A binder for this site has to cover a patch of greasy helical side chains while also satisfying the backbone hydrogen-bonding groups of a neighboring strand. The target is an erythromycin esterase family protein from Bacillus glycinifermentans, and the sequence shown may be just one domain of it. The binder is a 63-residue miniprotein.

Target sequence: MAKISLIRFLHRELGFNVIAFESELGDCTIGDFFSSEYSAEEFMRGSIGKVWHNRFVLELFRELKESEGLHLTGIDVQQSRRKHFSFFLERYLTGRIRQQYIDSDRLANELLDKNGIFKWRFRKTVEETAKMGKELIEGLEKQTFPSVMLHKVVMQTIENRLNYVKANFQKKLLQIV

Starting binder: MSEEARIVEDIRRRAQAAAKRFGADISVRVEPYDGGKIIVALVTFPDDDDGRRSTLILIPQRN

The predicted pose of the binder on its target:
Amino acid sequence: MAKISLIRFLHRELGFNVIAFESELGDCTIGDFFSSEYSAEEFMRGSIGKVWHNRFVLELFRELKESEGLHLTGIDVQQSRRKHFSFFLERYLTGRIRQQYIDSDRLANELLDKNGIFKWRFRKTVEETAKMGKELIEGLEKQTFPSVMLHKVVMQTIENRLNYVKANFQKKLLQIV
Amino acid sequence: MSEEARIVEDIRRRAQAAAKRFGADISVRVEPYDGGKIIVALVTFPDDDDGRRSTLILIPQRN
């Protein structure tokens, strides 16, 4: 298709080597790192939101799997429910740090869901989420990862999520008053 | 004109010519990144096959 031919030209002739989507850093980067373990559709669905899912983007994800030197990243800091980041961490981590991640992830997703019971517990939930995120960061700093790059991506993704909670929900507390 | 500026302008010119041939719009910019600079191409396909517009950000690896 003509769209993929432009992407190939930009990559091969002009040296553009990274494709960035408006999607979470962790999901995109972890998906890219392990892309050989996924079909192109699995790679795409775990990296980016449904609004992007079309035939051209699927072909782009095939190209990402097949081209040497072409990589995917995400520029969004907002946590999503896409799978690559959490799937990697839940399989890779063990023991207490694994449970800390699972609990932290679940609580942050509850804040993003914004339904019913969240309203009357809002302050406590925000404070608990921030505390768990900080403790998780401290634990993950000491964790061994398969590479320095993966470690940095995990740390940055968790820090982005914590900073998003602070910026977007702590400000709402001030405005409610 | 500096050699860096010549390289960027050459990339911009060639990217814009290619985008025009493929029916896309492209904007090539230099952005600060990690203490240096990177070249960013913002690609838009106004006539999406599914009737949706797409914008992709292409970021070269730094030299």

All structures here are computed, and each effect comes from a model's assessment of the interface rather than from a measurement.

At the outset, the binder's third strand pairs with the target's strand through backbone hydrogen bonds, from binder I57 to target A20 and from binder I59 to target N17 and V18. The binder's first helix and its sheet lie against target residues that include L6, F9, L10, F16 and F56. Mutations always refer to the binder, and each candidate is built on and compared with the best design so far, initially the starting binder.

## Candidate 1: position 61

Q: What does Q61→Y do in the loop after the third strand?

A: It is predicted to be harmless, though no improvement. Glutamine rests against target N17, and tyrosine does the same, so the ring finds no additional partner. The starting binder stays in place.

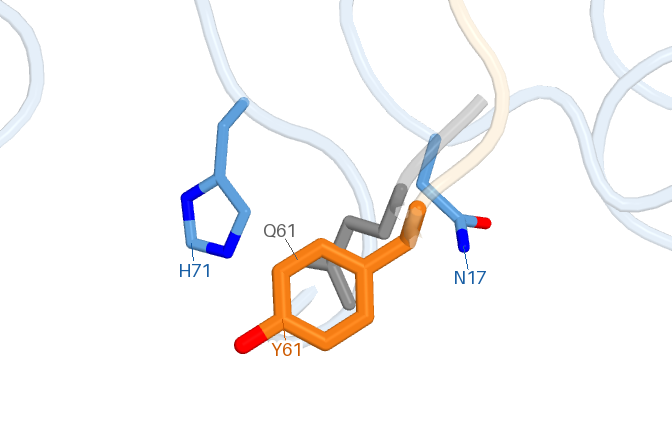
Q61→Y near target N17 and H71, with the old side chain gray, the new one orange and target residues blue. These views use one predicted model apiece and draw its polar contacts as dashes; the text counts only contacts that most of the models share.

## Candidate 2: position 22

Q: How does F22→Y fare in the first helix?

A: The calculation is indifferent to it. Both rings lie against target A2, S5 and L6, which suggests that the hydroxyl fits without adding much. The mutation is not kept.

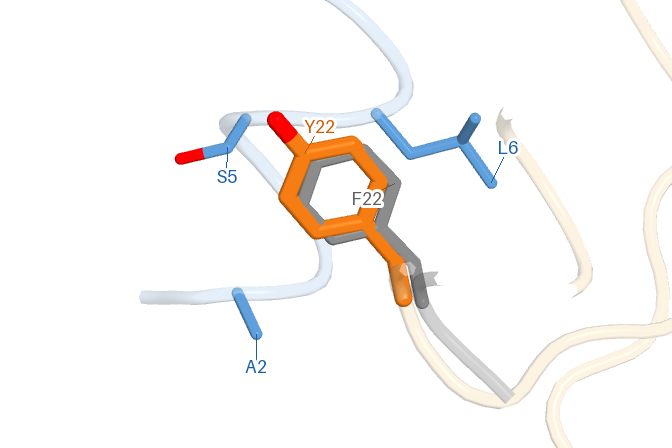
F22→Y beside target A2, S5 and L6.

## Candidate 3: position 45

Q: What happens with F45→E in the second strand?

A: This candidate is disfavored by the calculation and dropped. Phenylalanine touches target K3, L6 and F56. Glutamate forms a salt bridge with K3 but leaves the other two, although binder A19 now reaches L6. An exposed ion pair is probably poor payment for lost nonpolar contact.

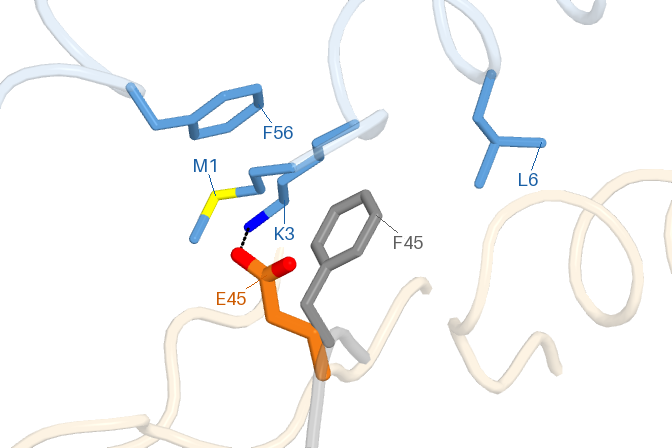
F45→E with target M1, K3, L6 and F56.

## Candidate 4: position 45

Q: And F45→Y at the same position?

A: Tyrosine is predicted to be harmless, with no net gain. It retains target K3, L6 and F56 and adds a hydrogen bond to the K3 backbone. Elsewhere, binder A19 gains target L6, while binder I59 and Q61 lose their links to target N17. Keeping the ring seems to preserve what matters locally. F45 stays.

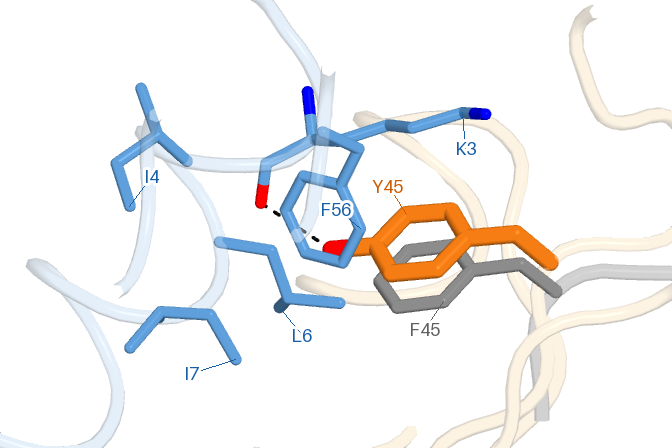
F45→Y among target K3, I4, L6, I7 and F56.

## Candidate 5: position 14

Q: What is the effect of R14→F in the first helix?

A: It is predicted to be harmful and is discarded. Arginine and phenylalanine both touch target L14, so the contacts do not explain the result. Arginine may simply suit a partly exposed spot, with its carbon chain against the leucine and its charge in water.

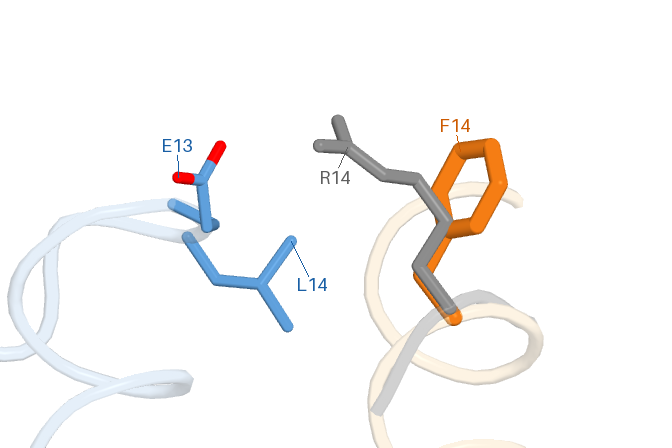
R14→F next to target E13 and L14.

## Candidate 6: position 58

Q: How does the third strand respond to L58→A?

A: The calculation neither favors nor disfavors it. Leucine reaches target L10, F16 and I19, whereas alanine reaches only F16, and the binder settles in a different position. Binder L56 loses target F21, F56 and L60, while binder T55 pairs with the backbone of target A20 and binder R52 meets target W52. These new contacts may offset the losses, so the tie need not mean that leucine is idle. L58 is retained.

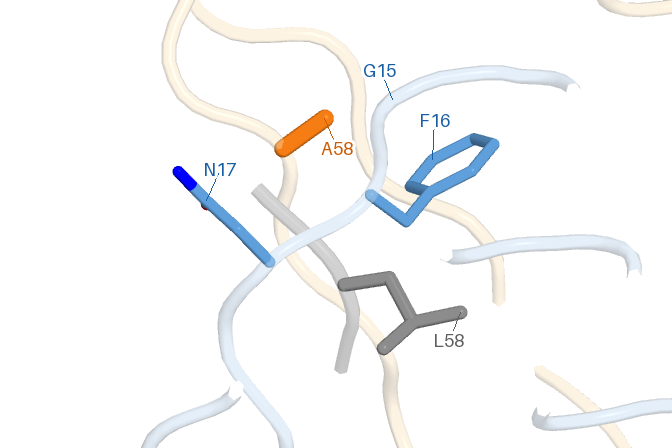
L58→A near target G15, F16 and N17, with the old binder laid onto the new pose.

## Candidate 7: positions 22, 56 and 61

Q: What comes of combining F22→Y/L56→I/Q61→Y?

A: The combination is favored by the calculation and becomes the best design so far. Y22 keeps target A2, S5 and L6, and I56, in the third strand, keeps target F21, F56 and L60. Y61 leaves target N17 and only grazes V18. Nearby, binder P60 trades contact with target F16 for a backbone hydrogen bond to N17, and binder R62 hydrogen-bonds to target H71.

Each tyrosine is neutral alone, which makes it tempting to credit isoleucine, a branched residue well suited to strands. However, L56→I is not tested by itself, and the three may act together.

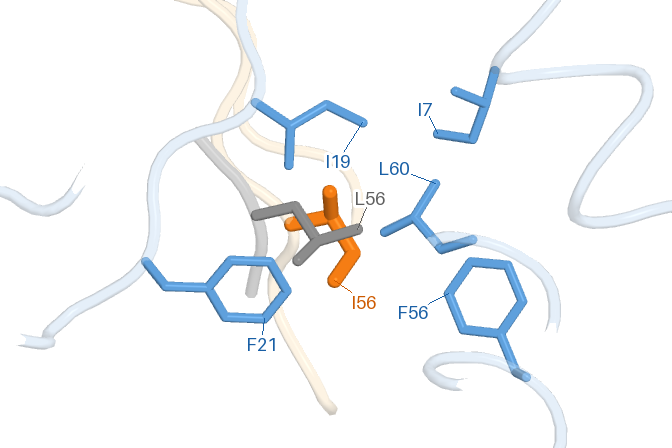
L56→I with target I7, I19, F21, F56 and L60.

## Candidate 8: positions 18, 56 and 62

Q: Where does A18→K/I56→L/R62→V lead?

A: The set is predicted to be harmful and is not adopted. In the first helix, K18 adds target L6 to alanine's contact with F9, and binder L56 adds target I7. In the terminal loop, V62 gives up arginine's salt bridge to target D32 and hydrogen bond to H71. Binder P60 also loses its bond to target N17. The polar losses may outweigh the added packing, but no single mutation can be blamed.

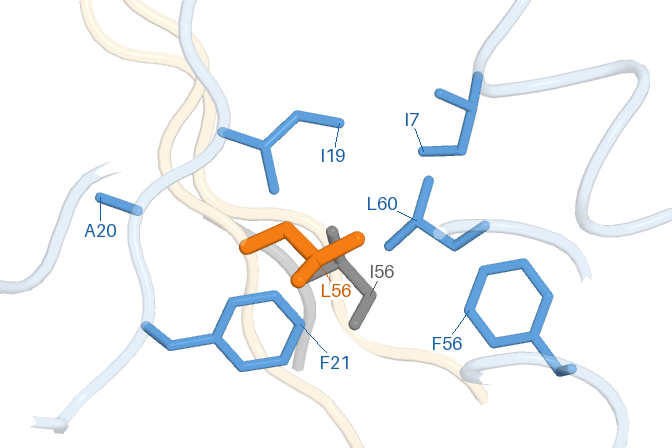
I56→L with target I7, I19, A20, F21, F56 and L60.

## Candidate 9: position 19

Q: What does A19→Y do in the first helix?

A: The calculation strongly disfavors it, and it is rejected. Alanine just brushes target L6, while with tyrosine the model cannot place the binder reliably. There are no trustworthy new contacts to read, but a plausible inference is that the ring is too large for the space between the helices.

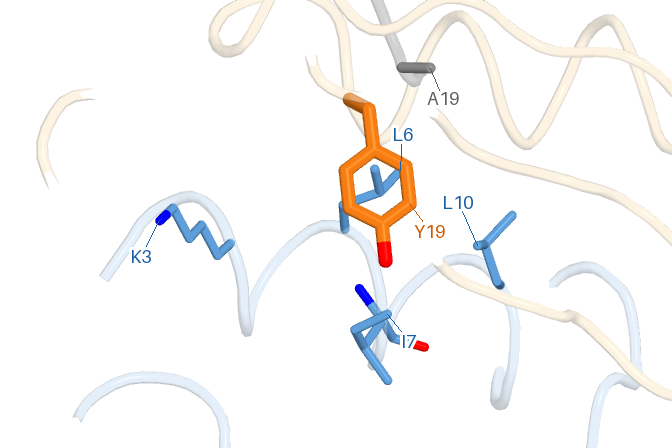
A19→Y near target K3, L6, I7 and L10, with the variant laid onto the earlier design's pose.

## Candidate 10: position 45

Q: How does F45→M compare?

A: Methionine is predicted to be harmful, so F45 remains. It holds target K3 and F56 but misses L6. Binder I56 also loses target F21 and binder R62 its bond to target H71, though binder P60 regains target F16. Taken with glutamate and tyrosine, this suggests that the position needs an aromatic ring broad enough to span L6 and F56.

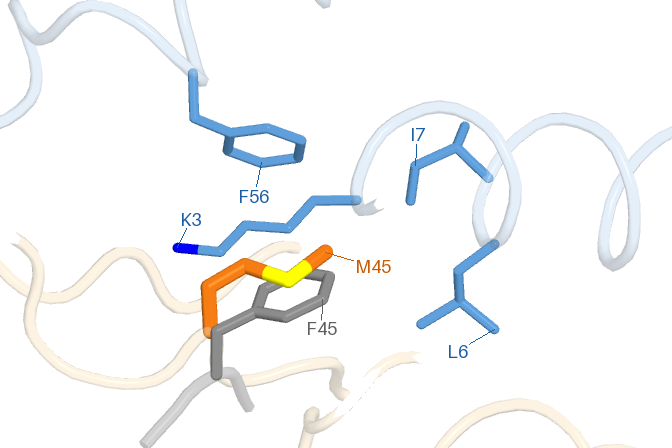
F45→M among target K3, L6, I7 and F56.

## Candidate 11: positions 24, 43 and 61

Q: What follows from A24→Q/V43→I/Y61→W?

A: A large harmful effect is predicted, and none of the three is kept. Q24, in a loop, and W61 lose their predecessors' faint contacts with target L6 and V18 respectively. In the second strand, valine skims target L6 and L10, whereas I43 rests on L10. The binder moves, with Y22 gaining target F9, I26 losing target L10, and I56 losing target F21 and L60. All three side chains grow, so crowding is possible, but its source is unresolved.

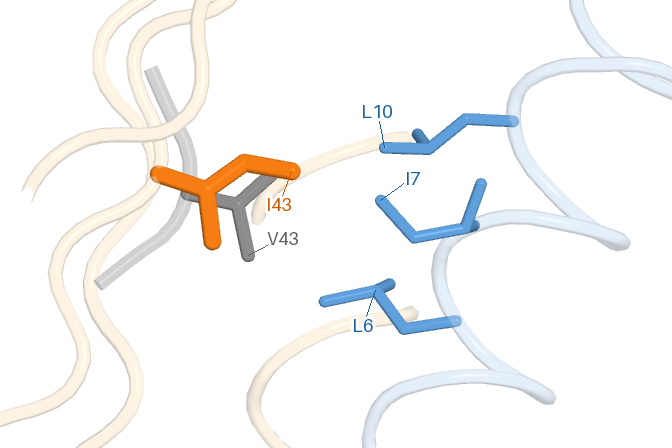
V43→I facing target L6, I7 and L10.

## Candidate 12: position 39

Q: What is the result of I39→P in the second strand?

A: It is predicted to be harmless, without displacing the best design so far. Proline touches target F16 as isoleucine does, and binder I11 gains target L14. Proline often disrupts strands, but here its nonpolar ring appears to be an adequate substitute.

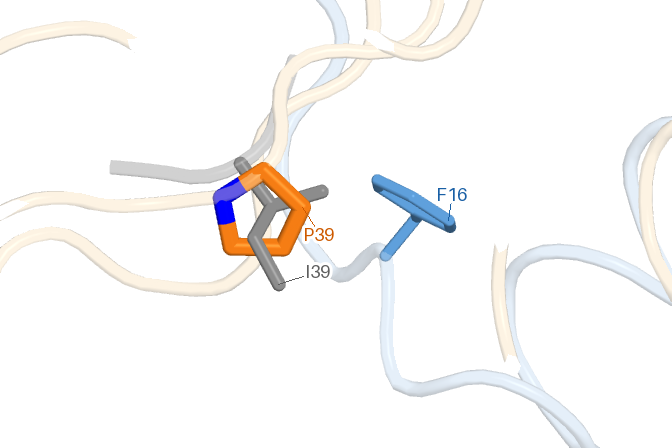
I39→P against target F16.

## Candidate 13: position 61

Q: What about Y61→H in the terminal loop?

A: Histidine is disfavored by the calculation and set aside. It touches target N17, where tyrosine only skims V18. Meanwhile, binder I59 loses its packing against V18, and binder P60 and R62 lose their hydrogen bonds to target N17 and H71. The cost probably lies in how the neighboring residues sit, since glutamine also touches N17 and ties with tyrosine in the starting binder.

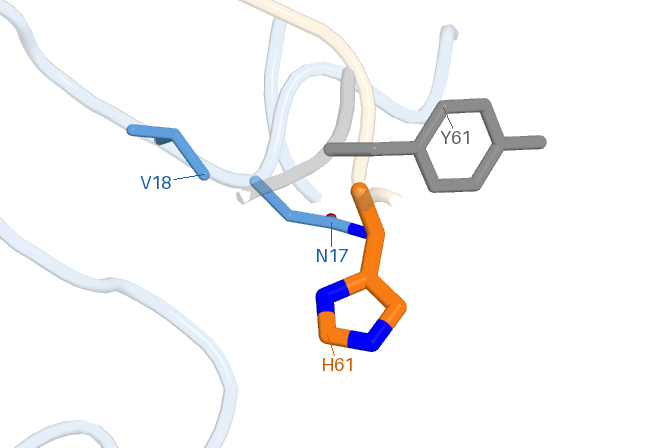
Y61→H beside target N17 and V18.

## Candidate 14: position 60

Q: What does P60→L do at the end of the third strand?

A: This mutation is predicted to be helpful and gives a new best design so far. Proline makes a backbone hydrogen bond to target N17. Leucine instead lies against target G15 and F16, and binder Y61 takes over the bond to N17. Binder R62 lets go of target H71, evidently at an affordable cost. Leucine likely helps by covering more of the target's loop and freeing the backbone from proline's ring.

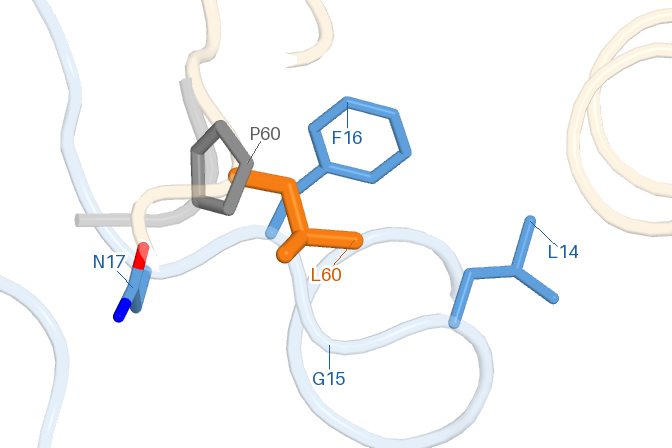
P60→L with target L14, G15, F16 and N17.

## Candidate 15: positions 21, 48 and 59

Q: How does R21→Y/D48→L/I59→V perform?

A: The calculation shows no clear preference, so the set is not carried forward. In the first helix, Y21 meets target M1 in place of arginine's glancing contact with F9. In a loop, L48 swaps a salt bridge with target K3 for packing against K3 and F56, while binder D47 picks up the salt bridge. V59 preserves the backbone bonds to target N17 and V18, as expected of another strand-friendly residue. Individual effects could be cancelling.

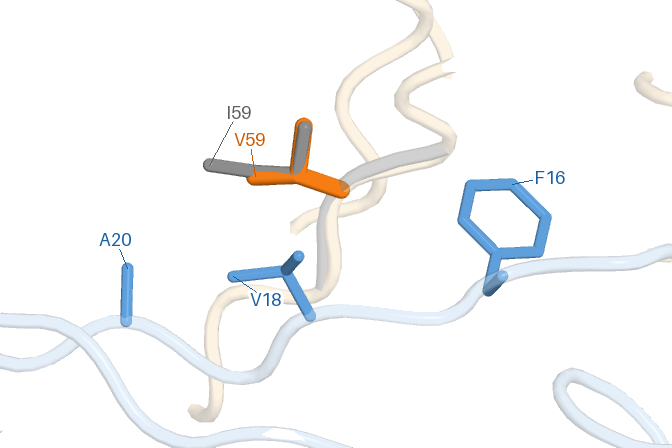
I59→V near target F16, V18 and A20.

## Candidate 16: position 27

Q: What does S27→T change in the first strand?

A: It is predicted to be harmless but brings no benefit. Neither side chain makes lasting contact with the target, which probably explains the tie. Serine stays.

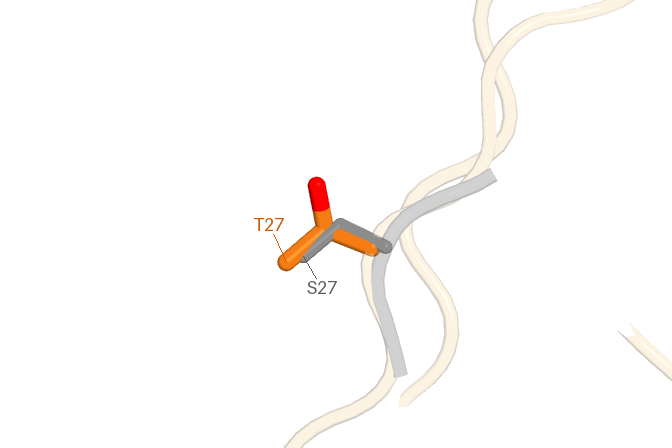
S27→T, with no target residue close enough to be drawn.

## Candidate 17: position 54

Q: How is S54→M received in the third strand?

A: The calculation rates it about level, and it is not kept. Serine hydrogen-bonds to target N54 and touches F56. Methionine gives up the bond and lies against target W52, F56 and V57, apparently an even trade of polar for nonpolar contact.

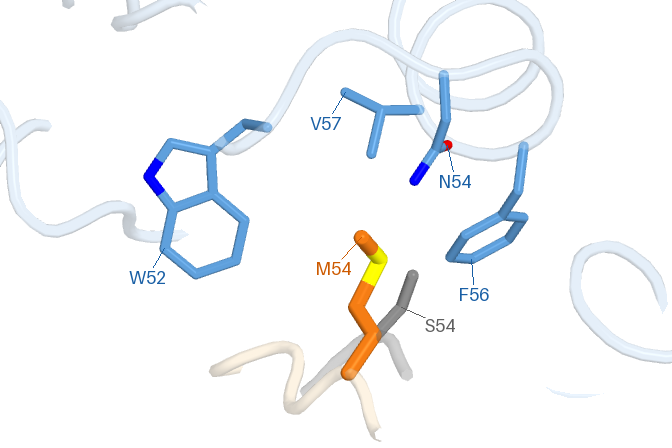
S54→M among target W52, N54, F56 and V57.

## Candidate 18: positions 22, 60 and 61

Q: What is the outcome of Y22→F/L60→P/Y61→R?

A: This candidate is heavily disfavored by the calculation and discarded. F22 touches target A2 as well as S5 and L6, and R61 maintains the backbone bond to target N17. P60 keeps target F16 but loses G15, and binder L58 loses target I7. Undoing the helpful leucine plausibly contributes, but these modest contact changes do not explain so large a drop, and the mutations cannot be separated.

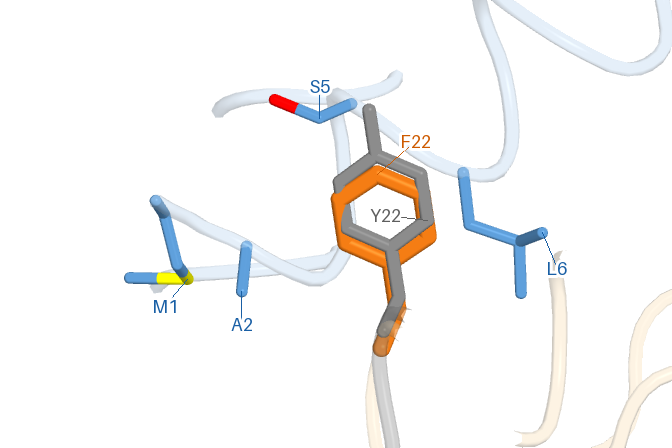
Y22→F beside target M1, A2, S5 and L6.

## Candidate 19: position 53

Q: What does R53→L do in the loop before the third strand?

A: Its predicted effect is neutral, so it is not adopted. Arginine has no persistent partner on the target, while leucine reaches target W52. This peripheral contact seems to add little.

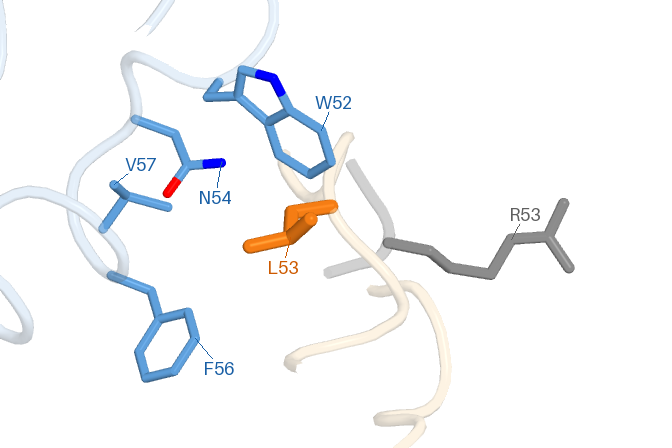
R53→L near target W52, N54, F56 and V57.

## What this target wants

The overall best is candidate 14, which carries F22→Y/L56→I/P60→L/Q61→Y. The calculation favors it greatly over the starting binder and models its interface with confidence.

Final binder: MSEEARIVEDIRRRAQAAAKRYGADISVRVEPYDGGKIIVALVTFPDDDDGRRSTIILILYRN

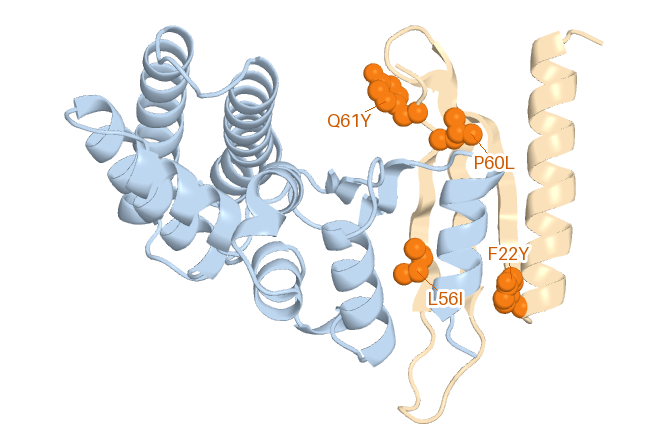
The final complex, with the target pale blue, the binder pale orange and side chains that differ from the start as orange spheres.

The predictions favor a paired strand flanked by nonpolar packing. Binder I57 and I59 supply backbone bonds to target A20, N17 and V18, and Y61 adds another to N17. Along this strand, aliphatic side chains suit the site, with I56 against target F56 and L60, and L58 against target I7, L10, F16 and I19. Leucine at binder position 60, covering target G15 and F16, is the one mutation predicted to help on its own. Binder I11, I39 and A41 also surround F16.

Toward the target's first helix, the predictions favor an aromatic ring at binder position 45, accept phenylalanine or tyrosine at 22, and prefer small alanine at 19 and arginine at 14. They argue against glutamate or methionine at 45, phenylalanine at 14, histidine at 61, proline at 60 and especially tyrosine at 19. Extra nonpolar contact at binder positions 53 and 54 brings no predicted gain.